Client: What is the target, and where does the binder sit?

Consultant: It is a DUF971 domain-containing protein from Alphaproteobacteria. The site spans several strands and neighbouring loops, mixing aromatic, polar and charged side chains.

Client: The target's sequence is: MSSTYQSFRIEWQGIRIEIRWAPNWTNSSKYPVAHLELISDGRVKLPVTETGYRSHFTSREAVEEHGGPVAFAIAWLDHEAQSETWQCHVDQGKQLSLF

We start from this three-helix minibinder: MSLFEAFFFLFSLIFRRGSPSEEGLLLFHEVFEEFMKTQTGKPAEELTDEEWRTFEETFKEKFKKFEAEMDEYEEKNS

Predicted complex (target, then binder):
């Protein structure tokens, strides 16, 4: 059965991520709502989620203005990755690998 | 009013006939998180794929009923 979701796979900062995109999740002309999901391989942490899954409702137009769901997701991840919290998480991962 | 009807009313105000504002999307995300926790007992990111798809099917079924009811109301009051 065909799905309302398109699926894309990317690699971001060495993490494999599945991006699921439903440009009209409600399947409604009166209430068109888009849905974006980011799911990390192995459910490892991302700047936008502690559990490796992130749901985001938005408009098709907003995502298309960014160049599509992949470009939107990368821009979102890049923006959130600037946080000190994320930088600390990356550094802690390096320290744990020394043991 | 049921929690589904209250949520759908907010949904219709935010998403009606176009792109929602950034403020509307932020409000929607906050309300959706609480709605999800109420319906499933946990936040969306803690759901399995199966739990999410089950919730999604229920949501869309009830949303279509809400949409039809709103169309009928608007027709009677036009």
């Amino acid at each position: 059965m065909s799905s309302t979701y398109q699926s894309f796979r990317i690699e971001w900062q060495g993490i494999r991520i599945e991006i699921r995109w439903a440009p009209n999740w409600t399947n409604s002309s009166k209430y068109p709502v888009a849905h974006l999901e980011l799911i990390s391989d192995g459910r490892v942490k991302l700047p936008v989620t502690e559990t490796g899954y992130r749901s985001h409702f938005t408009s098709r137009e907003a995502v298309e203005e960014h160049g599509g769901p992949v470009a939107f997701a990368i821009a979102w991840l890049d923006h959130e990755a600037q946080s000190e919290t994320w930088q600390c998480h990356v550094d802690q991962g390096k320290q744990l690998s020394l043991f | 009013m049921s929690l589904f009807e209250a949520f759908f009313f907010l949904f219709s105000l935010i998403f009606r006939r176009g792109s929602p504002s950034e403020e509307g999307l932020l409000l929607f995300h906050e309300v959706f998180e609480e709605f999800m926790k109420t319906q499933t007992g946990k936040p969306a990111e803690e759901l399995t794929d199966e739990e999410w798809r089950t919730f999604e099917e229920t949501f869309k079924e009830k949303f279509k009923k809400f949409e039809a009811e709103m169309d009928e109301y608007e027709e009677k009051n036009s």

How certain are your answers?

Consultant: Every structure and outcome here is a model's prediction, plausible but unconfirmed by measurement.

Client: What happens with His29 to Asn, in the binder's second helix?

Consultant: It outperforms the start in silico and becomes the current lead. Asn keeps the histidine's hydrogen bond to the backbone of target Phe57 and still rests against that residue, but lets go of target His56. Binder Phe15 and Phe32 also gain contact with target Pro32 and Trp25, respectively. A smaller polar group may let the helices settle better.

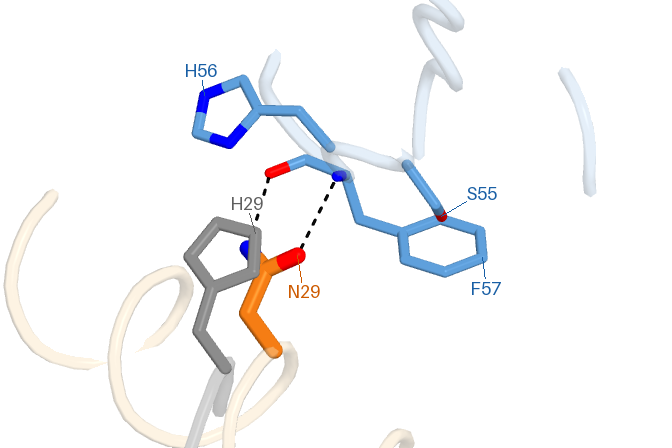
His29 to Asn beside target His56 and Phe57, with the old side chain gray, the new one orange and target residues blue. In every panel, a dashed line is a polar contact in that particular model; the discussion ignores those that don't recur across predictions.

Client: And Ser12 to Asn, in the first helix, with Glu56 to Asp, in the third?

Consultant: That candidate ties with the current lead, so neither swap stays. Asn12 turns simple contact with target Tyr31 into a hydrogen bond. The shorter Asp56 still bonds to target Trp25 but no longer lies against it or reaches Tyr5. Binder Trp52 also loses a bond to target Tyr53. Gains and losses may cancel.

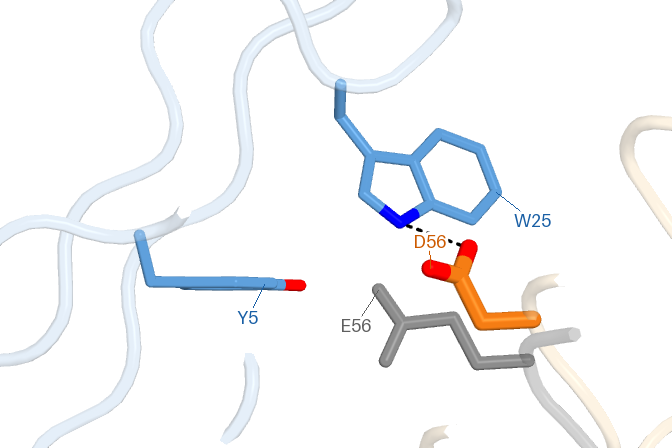
Glu56 to Asp, with target Tyr5 and Trp25.

Client: How about Phe15 to Trp, in the first helix, with Lys64 to Thr, in the third?

Consultant: The result is about even, and we keep the current lead. The larger ring holds target Pro32 and Val33 but loses Tyr31. Thr64 gives up the lysine's hydrogen bond to the backbone of target Asn27, which suggests that bond is dispensable.

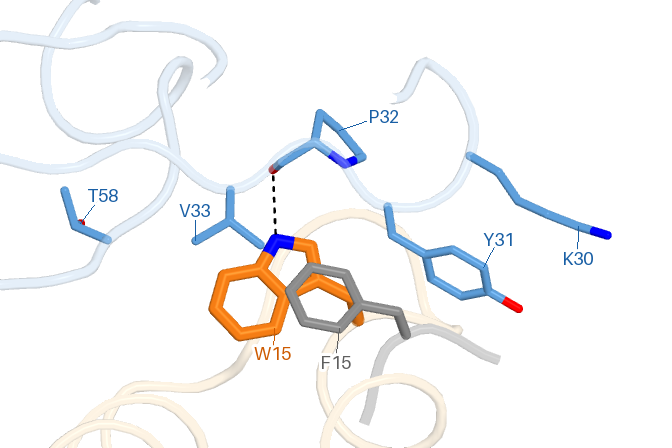
Phe15 to Trp, near target Tyr31, Pro32 and Val33.

Client: What about Phe28 to Tyr, in the second helix, with Glu56 to Tyr?

Consultant: This pair underperforms in silico and is dropped. Residue 28 meets target Phe57 either way. Tyr56 stays against target Trp25, bonding to its backbone, but loses Tyr5, while binder Lys60 loses its own bond to that backbone. Since the Asp56 candidate tolerates losing Tyr5, crowding or the added hydroxyl at 28 seems likelier, though neither swap is isolated.

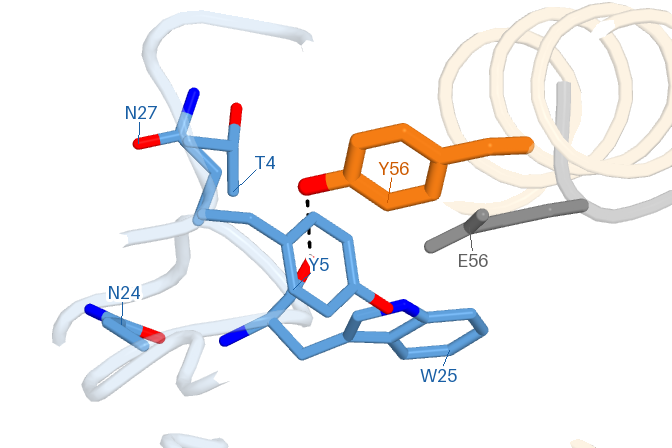
Glu56 to Tyr, with target Tyr5, Trp25 and Asn27.

Client: And Ala44 to Ser, in a binder loop, with Lys60 to His, in the third helix?

Consultant: Together they outperform the current lead in silico, and both carry forward. Ser44 only grazes target Tyr53, as alanine does, and now Ser55 too. His60 preserves the lysine's contact and backbone bond with target Trp25 while adding Thr26. A flat ring may suit that loop, but either swap could be responsible.

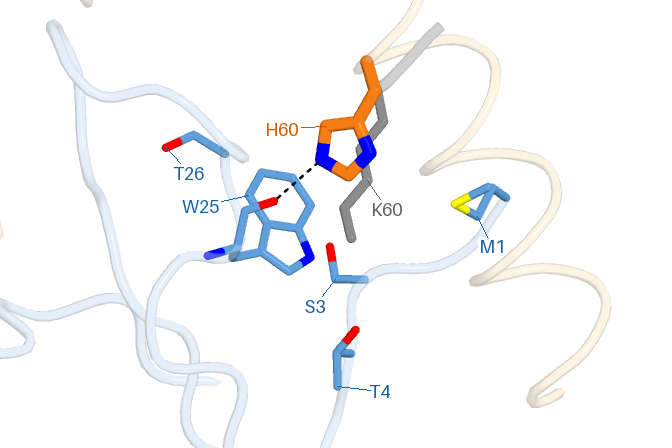
Lys60 to His, beside target Trp25 and Thr26.

Client: What does Glu57 to Lys do, in the third helix?

Consultant: It makes no real difference and is not kept. Both side chains lean on target Met1, so charge appears unimportant for that contact.

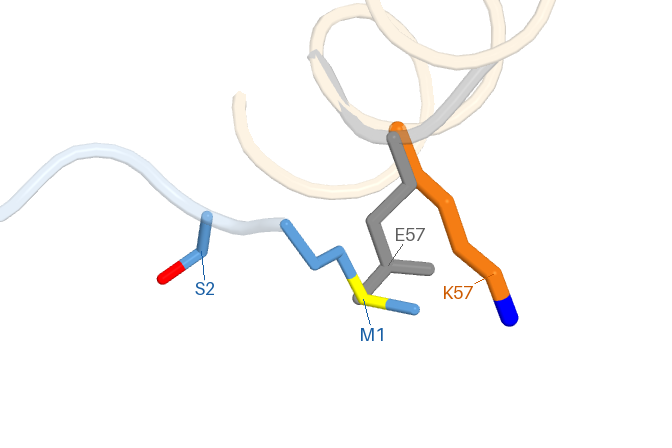
Glu57 to Lys, near target Met1 and Ser2.

Client: And Leu25 to Gln, in the second helix?

Consultant: In silico, it underperforms, so leucine stays. Leucine touches target Thr58; glutamine adds a hydrogen bond there and reaches Phe57. However, binder Phe15 slips off target Tyr31 and Pro32. A polar amide may be costly to bury here, even with a bonding partner.

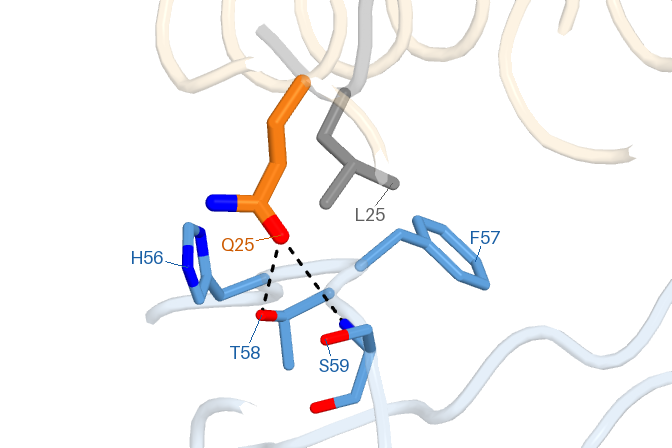
Leu25 to Gln, with target Phe57 and Thr58.

Client: What about Leu25 to Trp?

Consultant: This candidate outperforms the current lead in silico and replaces it. The indole extends beyond target Thr58 to cover Val33, Phe57 and Ser59. Binder Phe28 also reaches target Val33, and binder Phe63 gains target Thr26 and Ser28. Taken with the glutamine result, this suggests the patch favors a broad, mostly nonpolar surface.

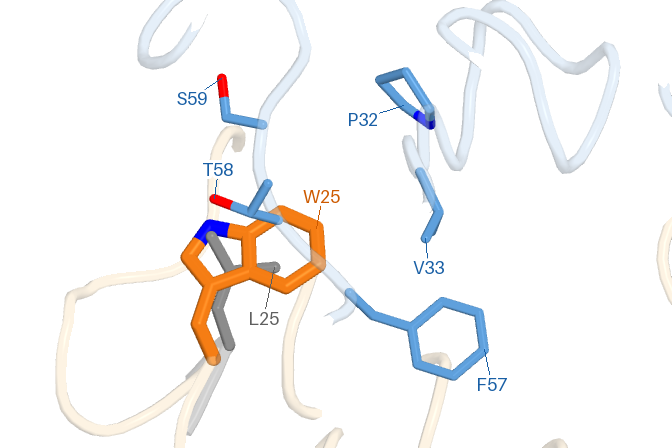
Leu25 to Trp, among target Val33, Phe57, Thr58 and Ser59.

Client: How does Asn29 to Gln fare with Glu57 to Arg?

Consultant: The combination underperforms in silico, and we discard it. Gln29 keeps the backbone bond to target Phe57 and adds one to Ser55, but no longer nestles against Phe57. Arg57 loses the glutamate's faint touch on target Ser2, while binder Arg53 gains a salt bridge to target Glu37. Because lysine is tolerated at 57, I suspect the longer amide, though this pair cannot prove it.

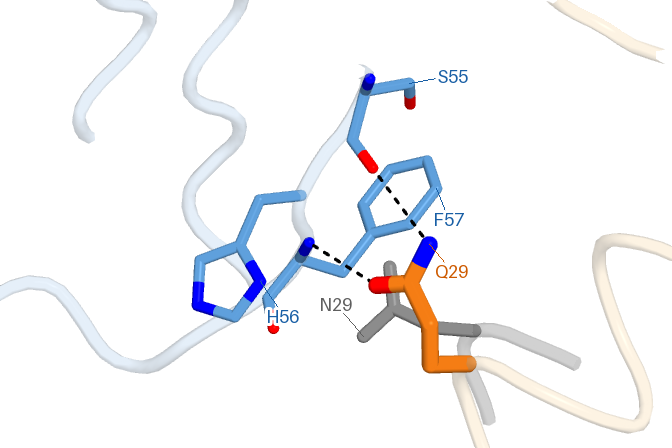
Asn29 to Gln, beside target Ser55, His56 and Phe57.

Client: And Arg53 to Thr, in the third helix?

Consultant: It comes out level, leaving the current lead unchanged. The arginine only brushes target Ser2, and threonine makes no lasting contact, so this position probably contributes little.

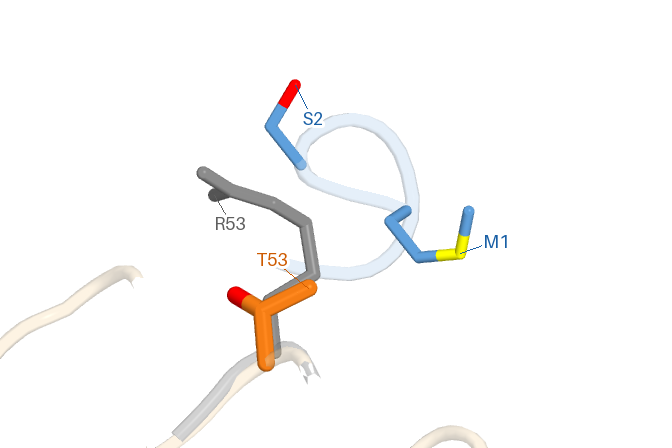
Arg53 to Thr, near target Met1 and Ser2.

Client: What about Glu67 to Thr, farther along that helix?

Consultant: Performance is essentially unchanged, so glutamate remains. Threonine still touches target Tyr31 but loses the hydrogen bond to Ser28, which therefore seems optional.

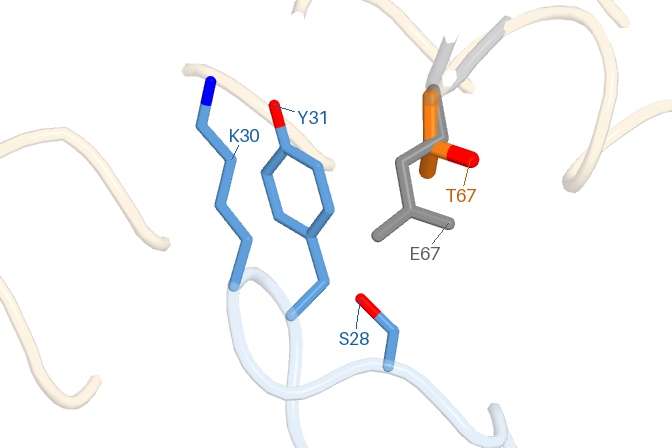
Glu67 to Thr, with target Ser28 and Tyr31.

Client: And Phe11 to His, in the first helix, with Lys64 to Glu?

Consultant: That candidate underperforms the current lead in silico and is set aside. His11 keeps target Tyr31 but trades Thr26 and Val33 for Pro32, bonding to its backbone. Glu64 loses the bond to target Asn27, as the tolerated threonine does. The cost may come from a polar ring in a greasy patch or from the reversed charge at 64.

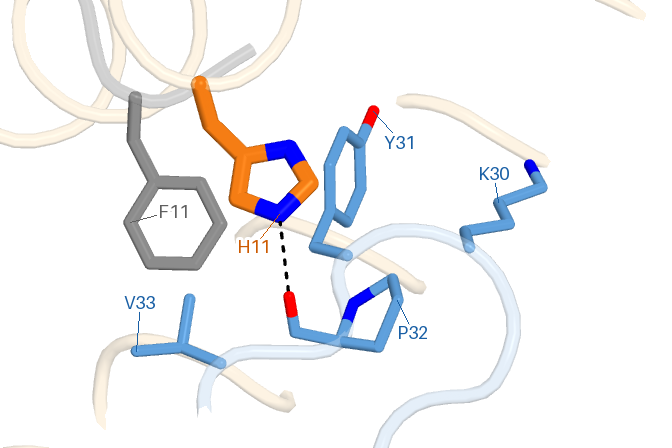
Phe11 to His near target Tyr31, Pro32 and Val33, with the old binder superimposed on the new pose.

Client: What happens with Glu67 to Gln?

Consultant: It matches the current lead and is not adopted. Glutamine retains both the bond to target Ser28 and the contact with Tyr31, so negative charge looks unnecessary here.

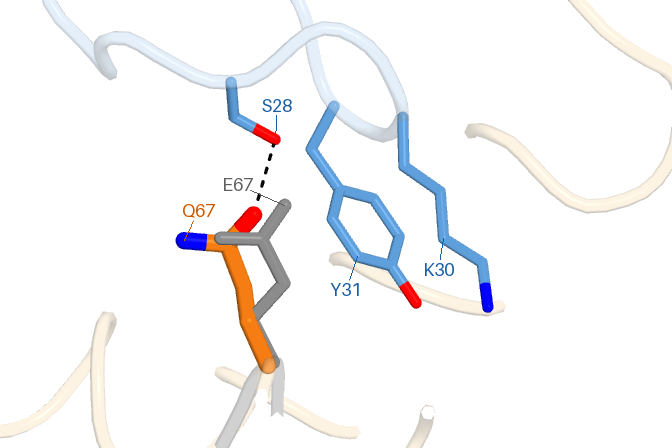
Glu67 to Gln, beside target Ser28 and Tyr31.

Client: How about Phe15 to Ile with Glu74 to Leu, near the end of the third helix?

Consultant: The pair roughly breaks even, and neither is kept. Ile15 holds target Tyr31 and Pro32 but misses Val33. Leu74 gives up a salt bridge to target Lys30 and merely skims Tyr31. Binder Arg16 now bonds to that tyrosine, perhaps compensating, although it also approaches the positive Lys30.

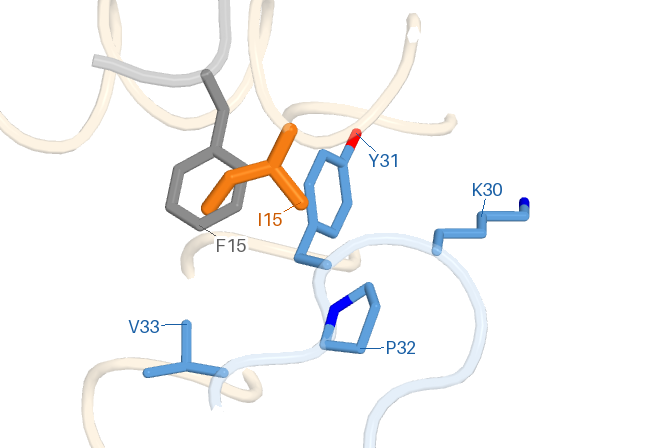
Phe15 to Ile, with target Tyr31, Pro32 and Val33.

Client: And Phe11 to Leu with Met70 to Glu, in the third helix?

Consultant: In silico these outperform the current lead, and both are retained. Leu11 stays nonpolar and keeps target Tyr31, though it loses Thr26 and Val33. Where methionine hardly reaches Tyr31, Glu70 lies against it, hydrogen-bonds to it and forms a salt bridge with target Lys30. That charge pairing is a plausible explanation, but the credit cannot be divided.

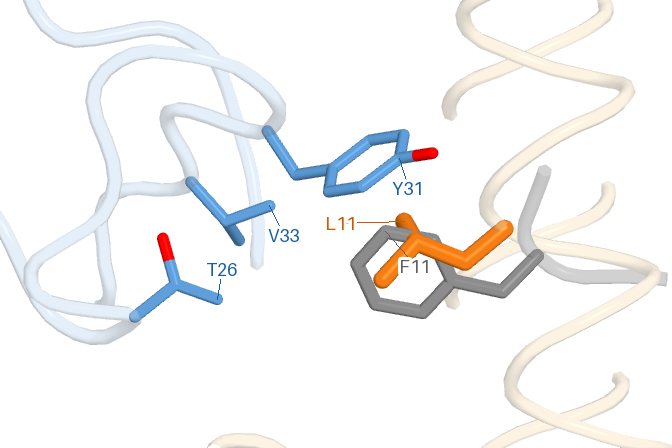
Phe11 to Leu, near target Thr26, Tyr31 and Val33.

Client: What about Phe15 to Arg?

Consultant: Arginine underperforms in silico, so phenylalanine stays. Arg15 bonds to target Tyr31 but abandons Pro32 and Val33 and brings positive charge next to Lys30. Binder Glu70 loses its salt bridge to that lysine. Repulsion and lost nonpolar cover probably both hurt, since the candidates with Trp or Ile here hold level.

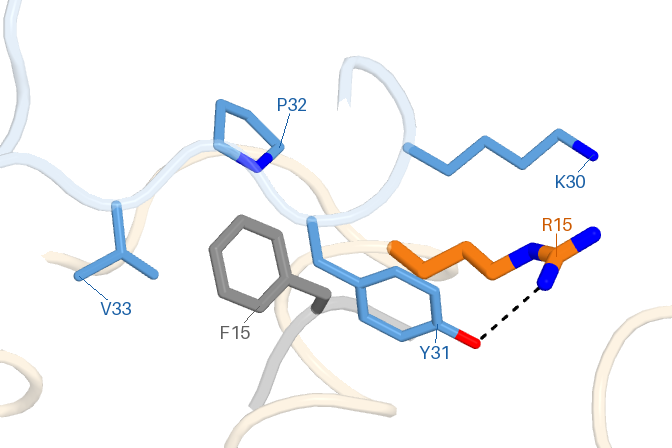
Phe15 to Arg, with target Lys30, Tyr31, Pro32 and Val33.

Client: Which design is best overall?

Consultant: The one combining Phe11 to Leu, Leu25 to Trp, His29 to Asn, Ala44 to Ser, Lys60 to His and Met70 to Glu. It outperforms the start by a wide margin in silico, with a confidently predicted interface.

Its sequence is: MSLFEAFFFLLSLIFRRGSPSEEGWLLFNEVFEEFMKTQTGKPSEELTDEEWRTFEETFHEKFKKFEAEEDEYEEKNS

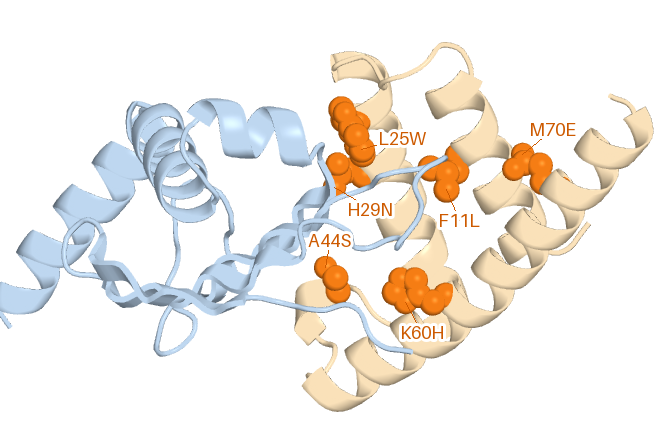
The whole final complex, with the target pale blue, the binder pale orange and side chains that differ from the start as orange spheres.

Client: So what does this target want from a binder?

Consultant: The predictions favor nonpolar cover from target Tyr31 through Val33 and across Phe57 and Thr58. On the binder, that means hydrophobic residues at 11 and 15, a large aromatic at 25, and phenylalanines at 28, 32 and 63. A compact Asn at 29 suits the backbone of target Phe57.

Binder Glu56, Phe59 and His60 surround target Trp25, while binder Glu70 and Glu74 answer the charge of target Lys30. Binder Asp49 pairs with target Arg20 and binder Trp52 meets target His35, though neither is varied here. Binder positions 53, 57 and 67 look forgiving.

The predictions argue against Arg at 15 and Gln at 25. Less certainly, because they come in paired swaps, they discourage His at 11, Gln at 29, Glu at 64 and Tyr at 28 or 56. An extra hydrogen bond is not expected to help if it costs a close nonpolar fit.